# Shaping a minibinder for urease subunit beta

How does a small protein grip a surface that mixes exposed backbone, aromatic rings and charged side chains? Polar groups need partners to replace the water they lose, while nonpolar groups need a matching shape. This is the problem posed by a site on urease subunit beta from Actinomycetes.

Target sequence: MTGVPLSPLVGPVGEVVVGAEPVVVATGDRPTARVRVENTSEWPVVITSHFHFFEANRRLRFDRAAAFGLHLDLPAGSSARFDPGETREVELVGYAGARALHGFNGLTNAVLGTGEELERQRAAAVARARAAGFLDVPTDDTPTDDTDR

Starting binder, 64 residues: SDDPDSVWGVAEDDGELHMQLIKKEGRRLRVSQAIVPNKDPFTARRLSPNEIEVRSGRKTYRLR

Predicted structure:
Amino acid sequence: MTGVPLSPLVGPVGEVVVGAEPVVVATGDRPTARVRVENTSEWPVVITSHFHFFEANRRLRFDRAAAFGLHLDLPAGSSARFDPGETREVELVGYAGARALHGFNGLTNAVLGTGEELERQRAAAVARARAAGFLDVPTDDTPTDDTDR
Amino acid sequence: SDDPDSVWGVAEDDGELHMQLIKKEGRRLRVSQAIVPNKDPFTARRLSPNEIEVRSGRKTYRLR
């Protein structure tokens, strides 16, 4: 019974939003991020609303560090689909409450901290993701092509 | 093939457990999800390729 739009009934059709009603949802308590995601695989990937986006399928390429501790900013239970070769932008938002994350691709398995602890958790998880071949964006320290003299 | 075609995860967000299992079945994806209220610590594990178990307090949830 699920009417998932298979094709890109694209077009911001039913999306045409809310009129100019001044509806501003100020949720400044939670961190947010917008990341550009490329599905480099030959298979579709579906990510549900509360999946820890940092740990999304290793063939998805995006700024993973920016996604740590965040999930898709979609209604609970909904999802986003990335078709083979597709690139699209998604909005992410932080977990609240106990912020316990377990499973996924095993890169976290923790209760998320705050401040300095969170930054340590992020750095350690990024290192694990890269070692396990999870695609990421180049950093300012982007490795060279190893052709230095 | 060995492509990642099945993944699970459990996240607590704002007093709820969000449980998910996403499977590739042929050329289709099957998404199984459950959201339940939760105030206790929880543990979670995969029981089989198509099932996870989540325990919290005296409650046990299974998602397929």

All structures, and all verdicts on how a mutation affects binding, are computed rather than measured. Each mutant is made from, and compared with, the best design so far, called the reference.

## Valine in place of Ala11

Q: What does valine do here, in the binder's first strand?

A: Predicted affinity falls. Alanine rests against target Tyr95, and valine also reaches target Leu101 and Phe104. The binder shifts, however, suggesting that the extra bulk fits awkwardly.

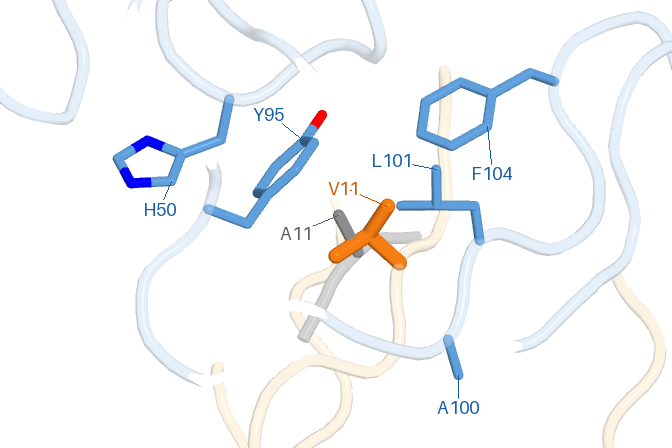
Valine (orange) in place of Ala11 (gray), with target Tyr95, Leu101 and Phe104 (blue). Each close-up shows one of several predicted models, with close polar atoms joined by dashes; some don't hold up in repeat predictions, and the text doesn't count them.

## Asparagine in place of Gln20

Q: How does a shorter amide fare in the second strand?

A: This mutant is predicted to bind far more weakly. Glutamine hydrogen-bonds to the target's Thr48 and Phe51 backbone. Asparagine may fall short of them, though its complex cannot be modelled reliably.

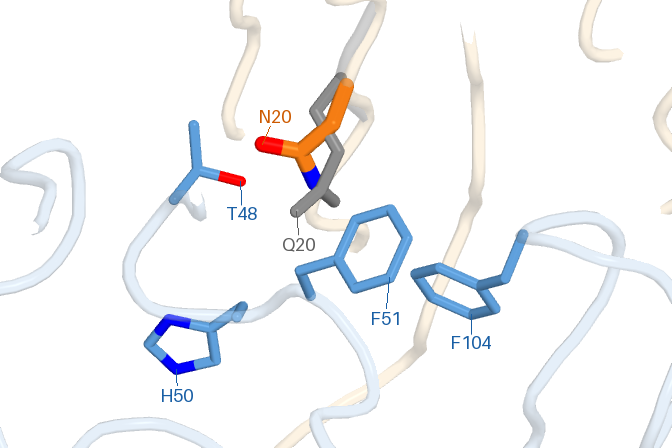
Asparagine in place of Gln20, overlaid on the reference pose near target Thr48 and Phe51.

## Asparagine in place of Pro4

Q: What follows from replacing this loop proline?

A: Predicted affinity is essentially unchanged, so proline stays. The pose moves, but neither residue has a steady hold on the target.

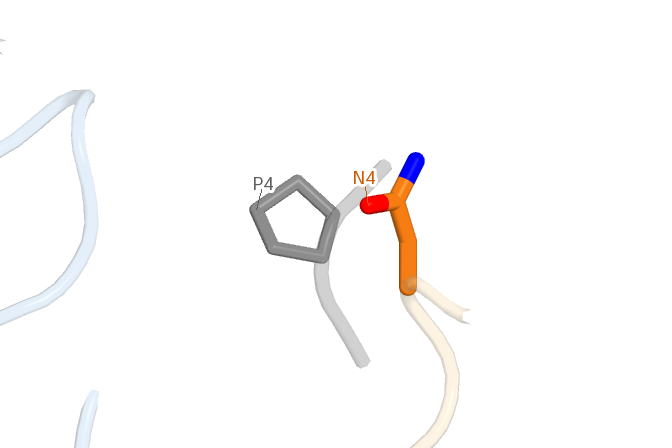
Asparagine in place of Pro4, with the reference overlaid on the new pose.

## Glutamate in place of Gln20

Q: Suppose this side chain keeps its length but becomes charged?

A: The mutation is predicted to diminish binding. Glutamate still hydrogen-bonds to target Thr48 but loses the Phe51 backbone, plausibly because a carboxylate cannot donate a hydrogen bond. Binder Gln33 also loses its packing against target Thr48 and its bond to Gly77.

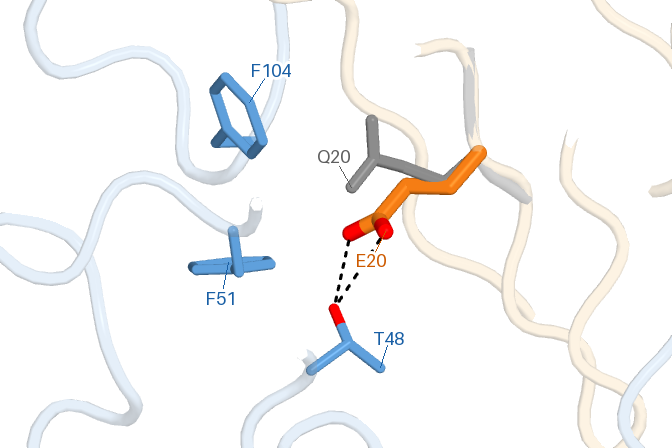
Glutamate in place of Gln20, with the reference overlaid, near target Thr48 and Phe51.

## Tyrosine in place of Asp14

Q: What if this loop trades an acid for a ring?

A: The mutant is predicted to bind more weakly. The backbone bond to target Ala96 survives, but a salt bridge with target Arg30 gives way to packing against both residues, probably a poor exchange.

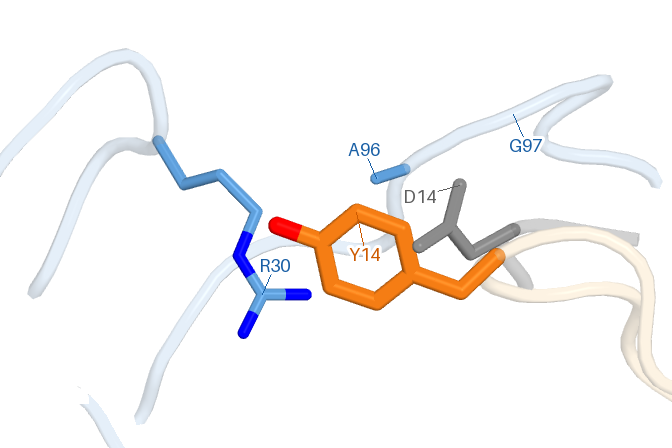
Tyrosine in place of Asp14, beside target Arg30 and Ala96.

## Arginine in place of Lys24

Q: How does a different positive group fare in the second strand?

A: Predicted affinity rises, and this mutant becomes the reference. Lysine lies against target Trp43, whereas arginine has no steady partner in the shifted pose, so the contacts leave the gain unexplained.

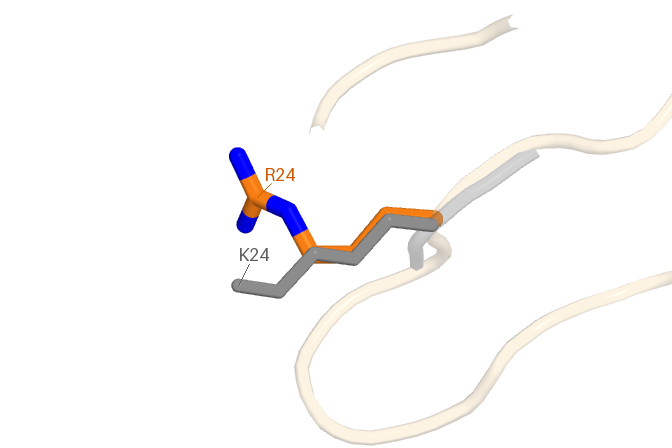
Arginine in place of Lys24, with the earlier binder overlaid on the new pose.

## Alanine in place of Phe42

Q: What happens when this loop residue is trimmed to a methyl?

A: Predicted affinity falls. Phenylalanine covers target Ala100 and His102, while alanine makes no lasting contact. Lost packing is the likely cause, although binder Glu12 also rearranges its hydrogen bonds.

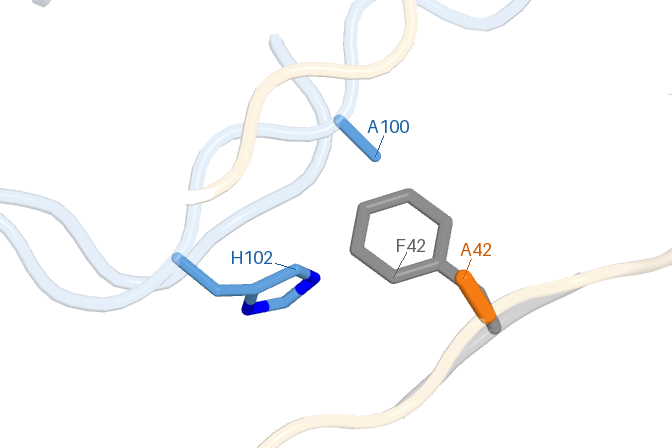
Alanine in place of Phe42, with target Ala100 and His102.

## Asparagine in place of Glu12

Q: What does a shorter, neutral side chain do in the first strand?

A: It is predicted to diminish binding greatly. Packing against target Ala98 and backbone pairing with Ala100 persist, but glutamate's hydrogen bonds to the Ala98 and Arg99 backbone vanish. Losing these without replacement, or losing the charge, may be responsible.

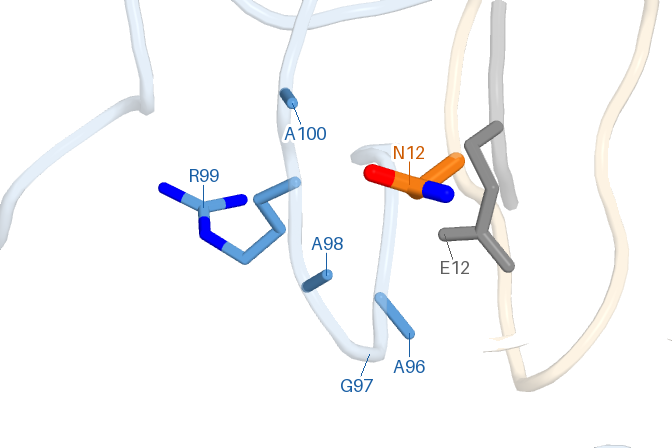
Asparagine in place of Glu12, alongside target Ala98, Arg99 and Ala100.

## Tyrosine in place of His18

Q: How does a larger ring fare in the second strand?

A: Predicted affinity falls sharply. Tyrosine keeps histidine's contact with target His50 and adds Ala76, but binder Ile22 and Gln33 both leave target Thr48. The ring may lever the binder out of position.

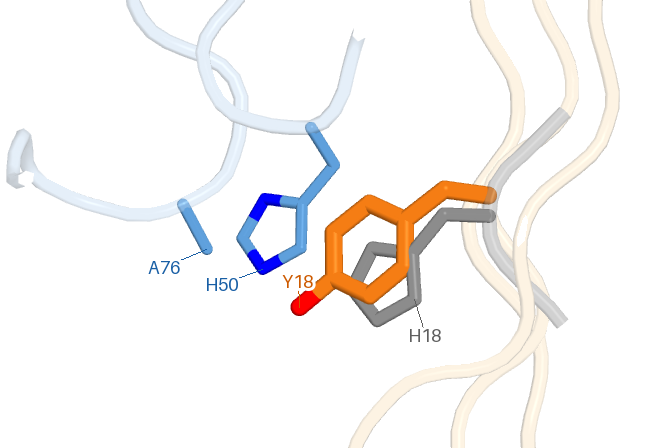
Tyrosine in place of His18, near target His50 and Ala76.

## Methionine in place of Ala11

Q: What about a long, flexible side chain here?

A: The mutant is predicted to bind much more weakly, and no dependable pose emerges. Together with the valine result, this suggests that alanine's niche against target Tyr95 has little spare room.

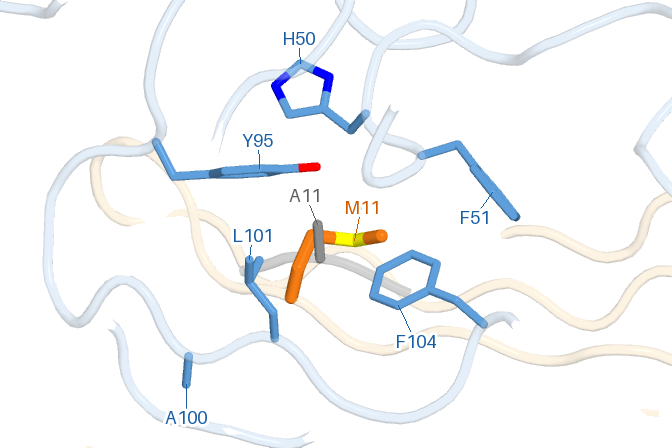
Methionine in place of Ala11, with target Tyr95, Leu101 and Phe104.

## Phenylalanine in place of Ile22

Q: Suppose this nonpolar second-strand residue becomes aromatic?

A: Predicted affinity falls steeply. Isoleucine touches target Thr48, and phenylalanine adds target Phe51 as the binder shifts. These contacts do not explain the loss, though the rigid ring may strain the fit.

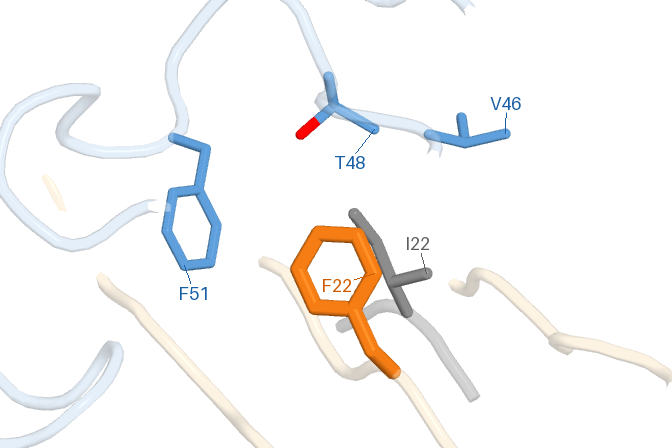
Phenylalanine in place of Ile22, near target Thr48 and Phe51.

## Valine in place of Ala34

Q: What does branching do at this third-strand position?

A: It is predicted to diminish binding severely. Neither residue steadily touches the target, yet binder Gln20 loses its bond to target Phe51, and binder Ile22 leaves target Thr48. The effect seems indirect, through altered seating of the strands.

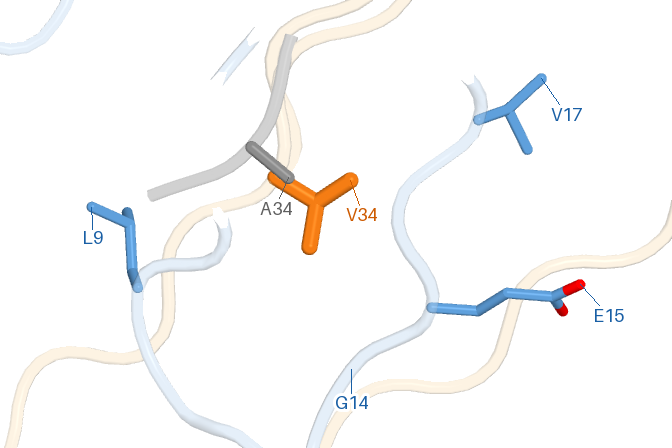
Valine in place of Ala34, with target Leu9, Gly14, Glu15 and Val17.

## Arginine in place of Glu16

Q: What comes of reversing this second-strand charge?

A: Predicted affinity stays about level, and the reference stands. Glutamate only grazes target Val23, and arginine finds no steady partner. Binder Ile22 slips off target Thr48, apparently at little cost here.

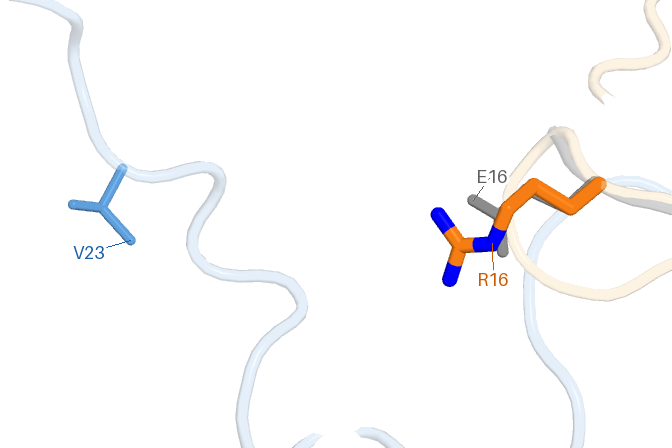
Arginine in place of Glu16, near target Val23.

## Glutamine in place of Val10

Q: How does the first strand respond to this longer, polar residue?

A: The mutant is predicted to bind far more weakly, and its placement is uncertain. Valine pairs with target His102 through the backbone. Beta-branched residues favor extended strands, so valine may help hold that backbone in shape.

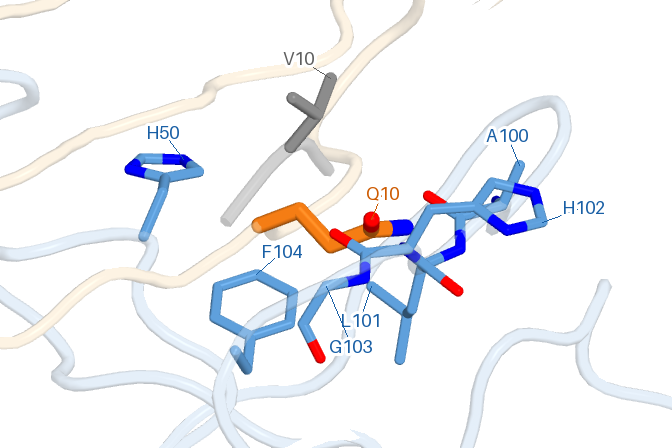
Glutamine in place of Val10, overlaid on the reference pose near target His102.

## Serine in place of Gly9

Q: What if this first-strand glycine acquires a side chain?

A: Predicted affinity falls a long way. Glycine merely brushes target His102, Gly103 and Phe104. Serine presses against Phe104 and may displace the binder, since binder Gln20, Ile22 and Leu29 lose contacts with target Phe51, Thr48 and Val46, respectively.

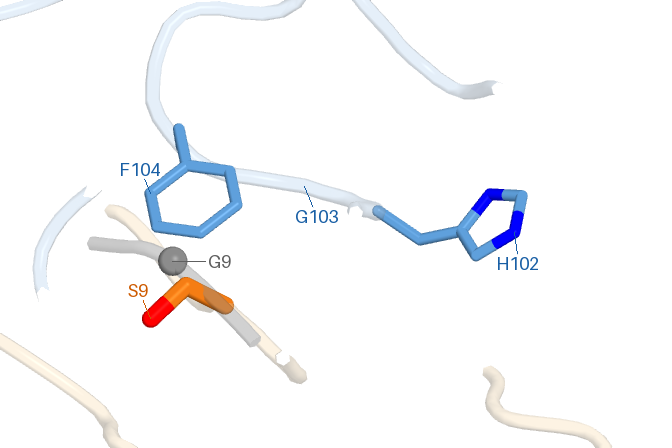
Serine in place of Gly9, beside target His102, Gly103 and Phe104.

## Aspartate in place of Glu12

Q: Suppose this side chain shortens but stays acidic?

A: The mutation is predicted to boost binding and joins Arg24 in the reference. Glutamate's bonds to the target backbone give way to backbone pairing with target Arg99, alongside that with Ala100. Given how similarly sized asparagine fares, the charge probably matters too.

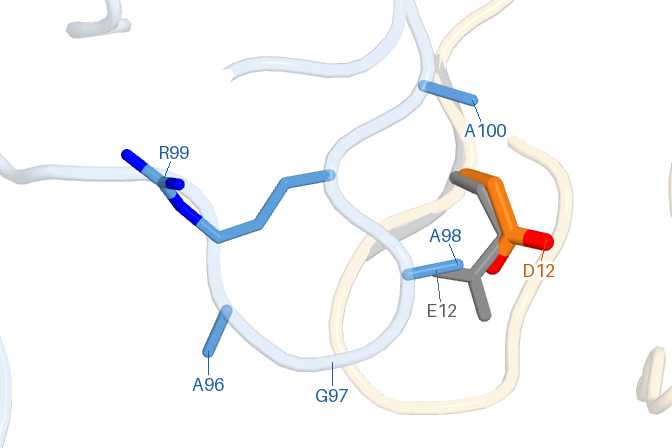
Aspartate in place of Glu12, alongside target Ala98, Arg99 and Ala100.

## Valine in place of Leu29

Q: How does a smaller nonpolar residue fare in the third strand?

A: This mutant is predicted to bind more tightly and becomes the reference. Valine keeps leucine's contact with target Val46 and adds Pro44, while binder Ile22 gains target Phe51. Its compact, strand-favoring shape may let the surfaces settle together.

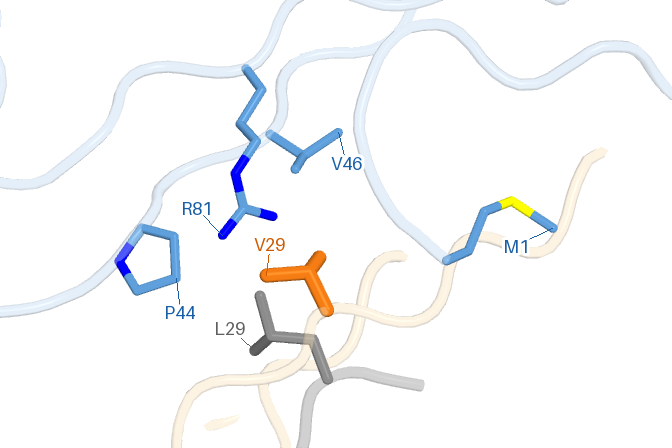
Valine in place of Leu29, near target Pro44 and Val46.

## The resulting design

The best design carries arginine in place of Lys24, aspartate in place of Glu12 and valine in place of Leu29. It is predicted to bind far more tightly than the starting binder. In its confidently modelled interface, binder Arg24 does lie against target Trp43.

Final sequence: SDDPDSVWGVADDDGELHMQLIKREGRRVRVSQAIVPNKDPFTARRLSPNEIEVRSGRKTYRLR

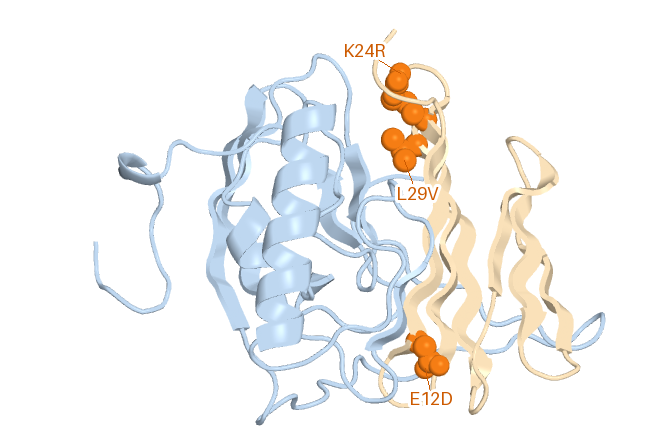
The final complex, with the target pale blue, the binder pale orange and the mutated side chains as orange spheres.

## What this target wants from a binder

The predictions favor a first strand whose backbone, at Trp8, Val10 and Asp12, pairs with the target between Arg99 and Phe104. That strand does best with glycine at 9, strand-forming valine at 10, small alanine at 11 and a short acid at 12. Just beyond, binder Asp13 and Asp14 form salt bridges with target Arg30.

At binder position 20, glutamine appears to supply the reach and hydrogen-bond donor that suit target Thr48 and the Phe51 backbone. For packing, the predictions favor histidine at 18 against target His50, isoleucine at 22 against Thr48 and Phe51, arginine at 24 beside Trp43, compact valine at 29 against Pro44 and Val46, and an aromatic ring at 42 over Ala100 and His102.

They disfavor added bulk at binder positions 9, 11, 18, 22 and 34, neutral replacements at 12 and 14, and a shorter or acidic residue at 20. A larger side chain can touch more of this target and still lower predicted affinity.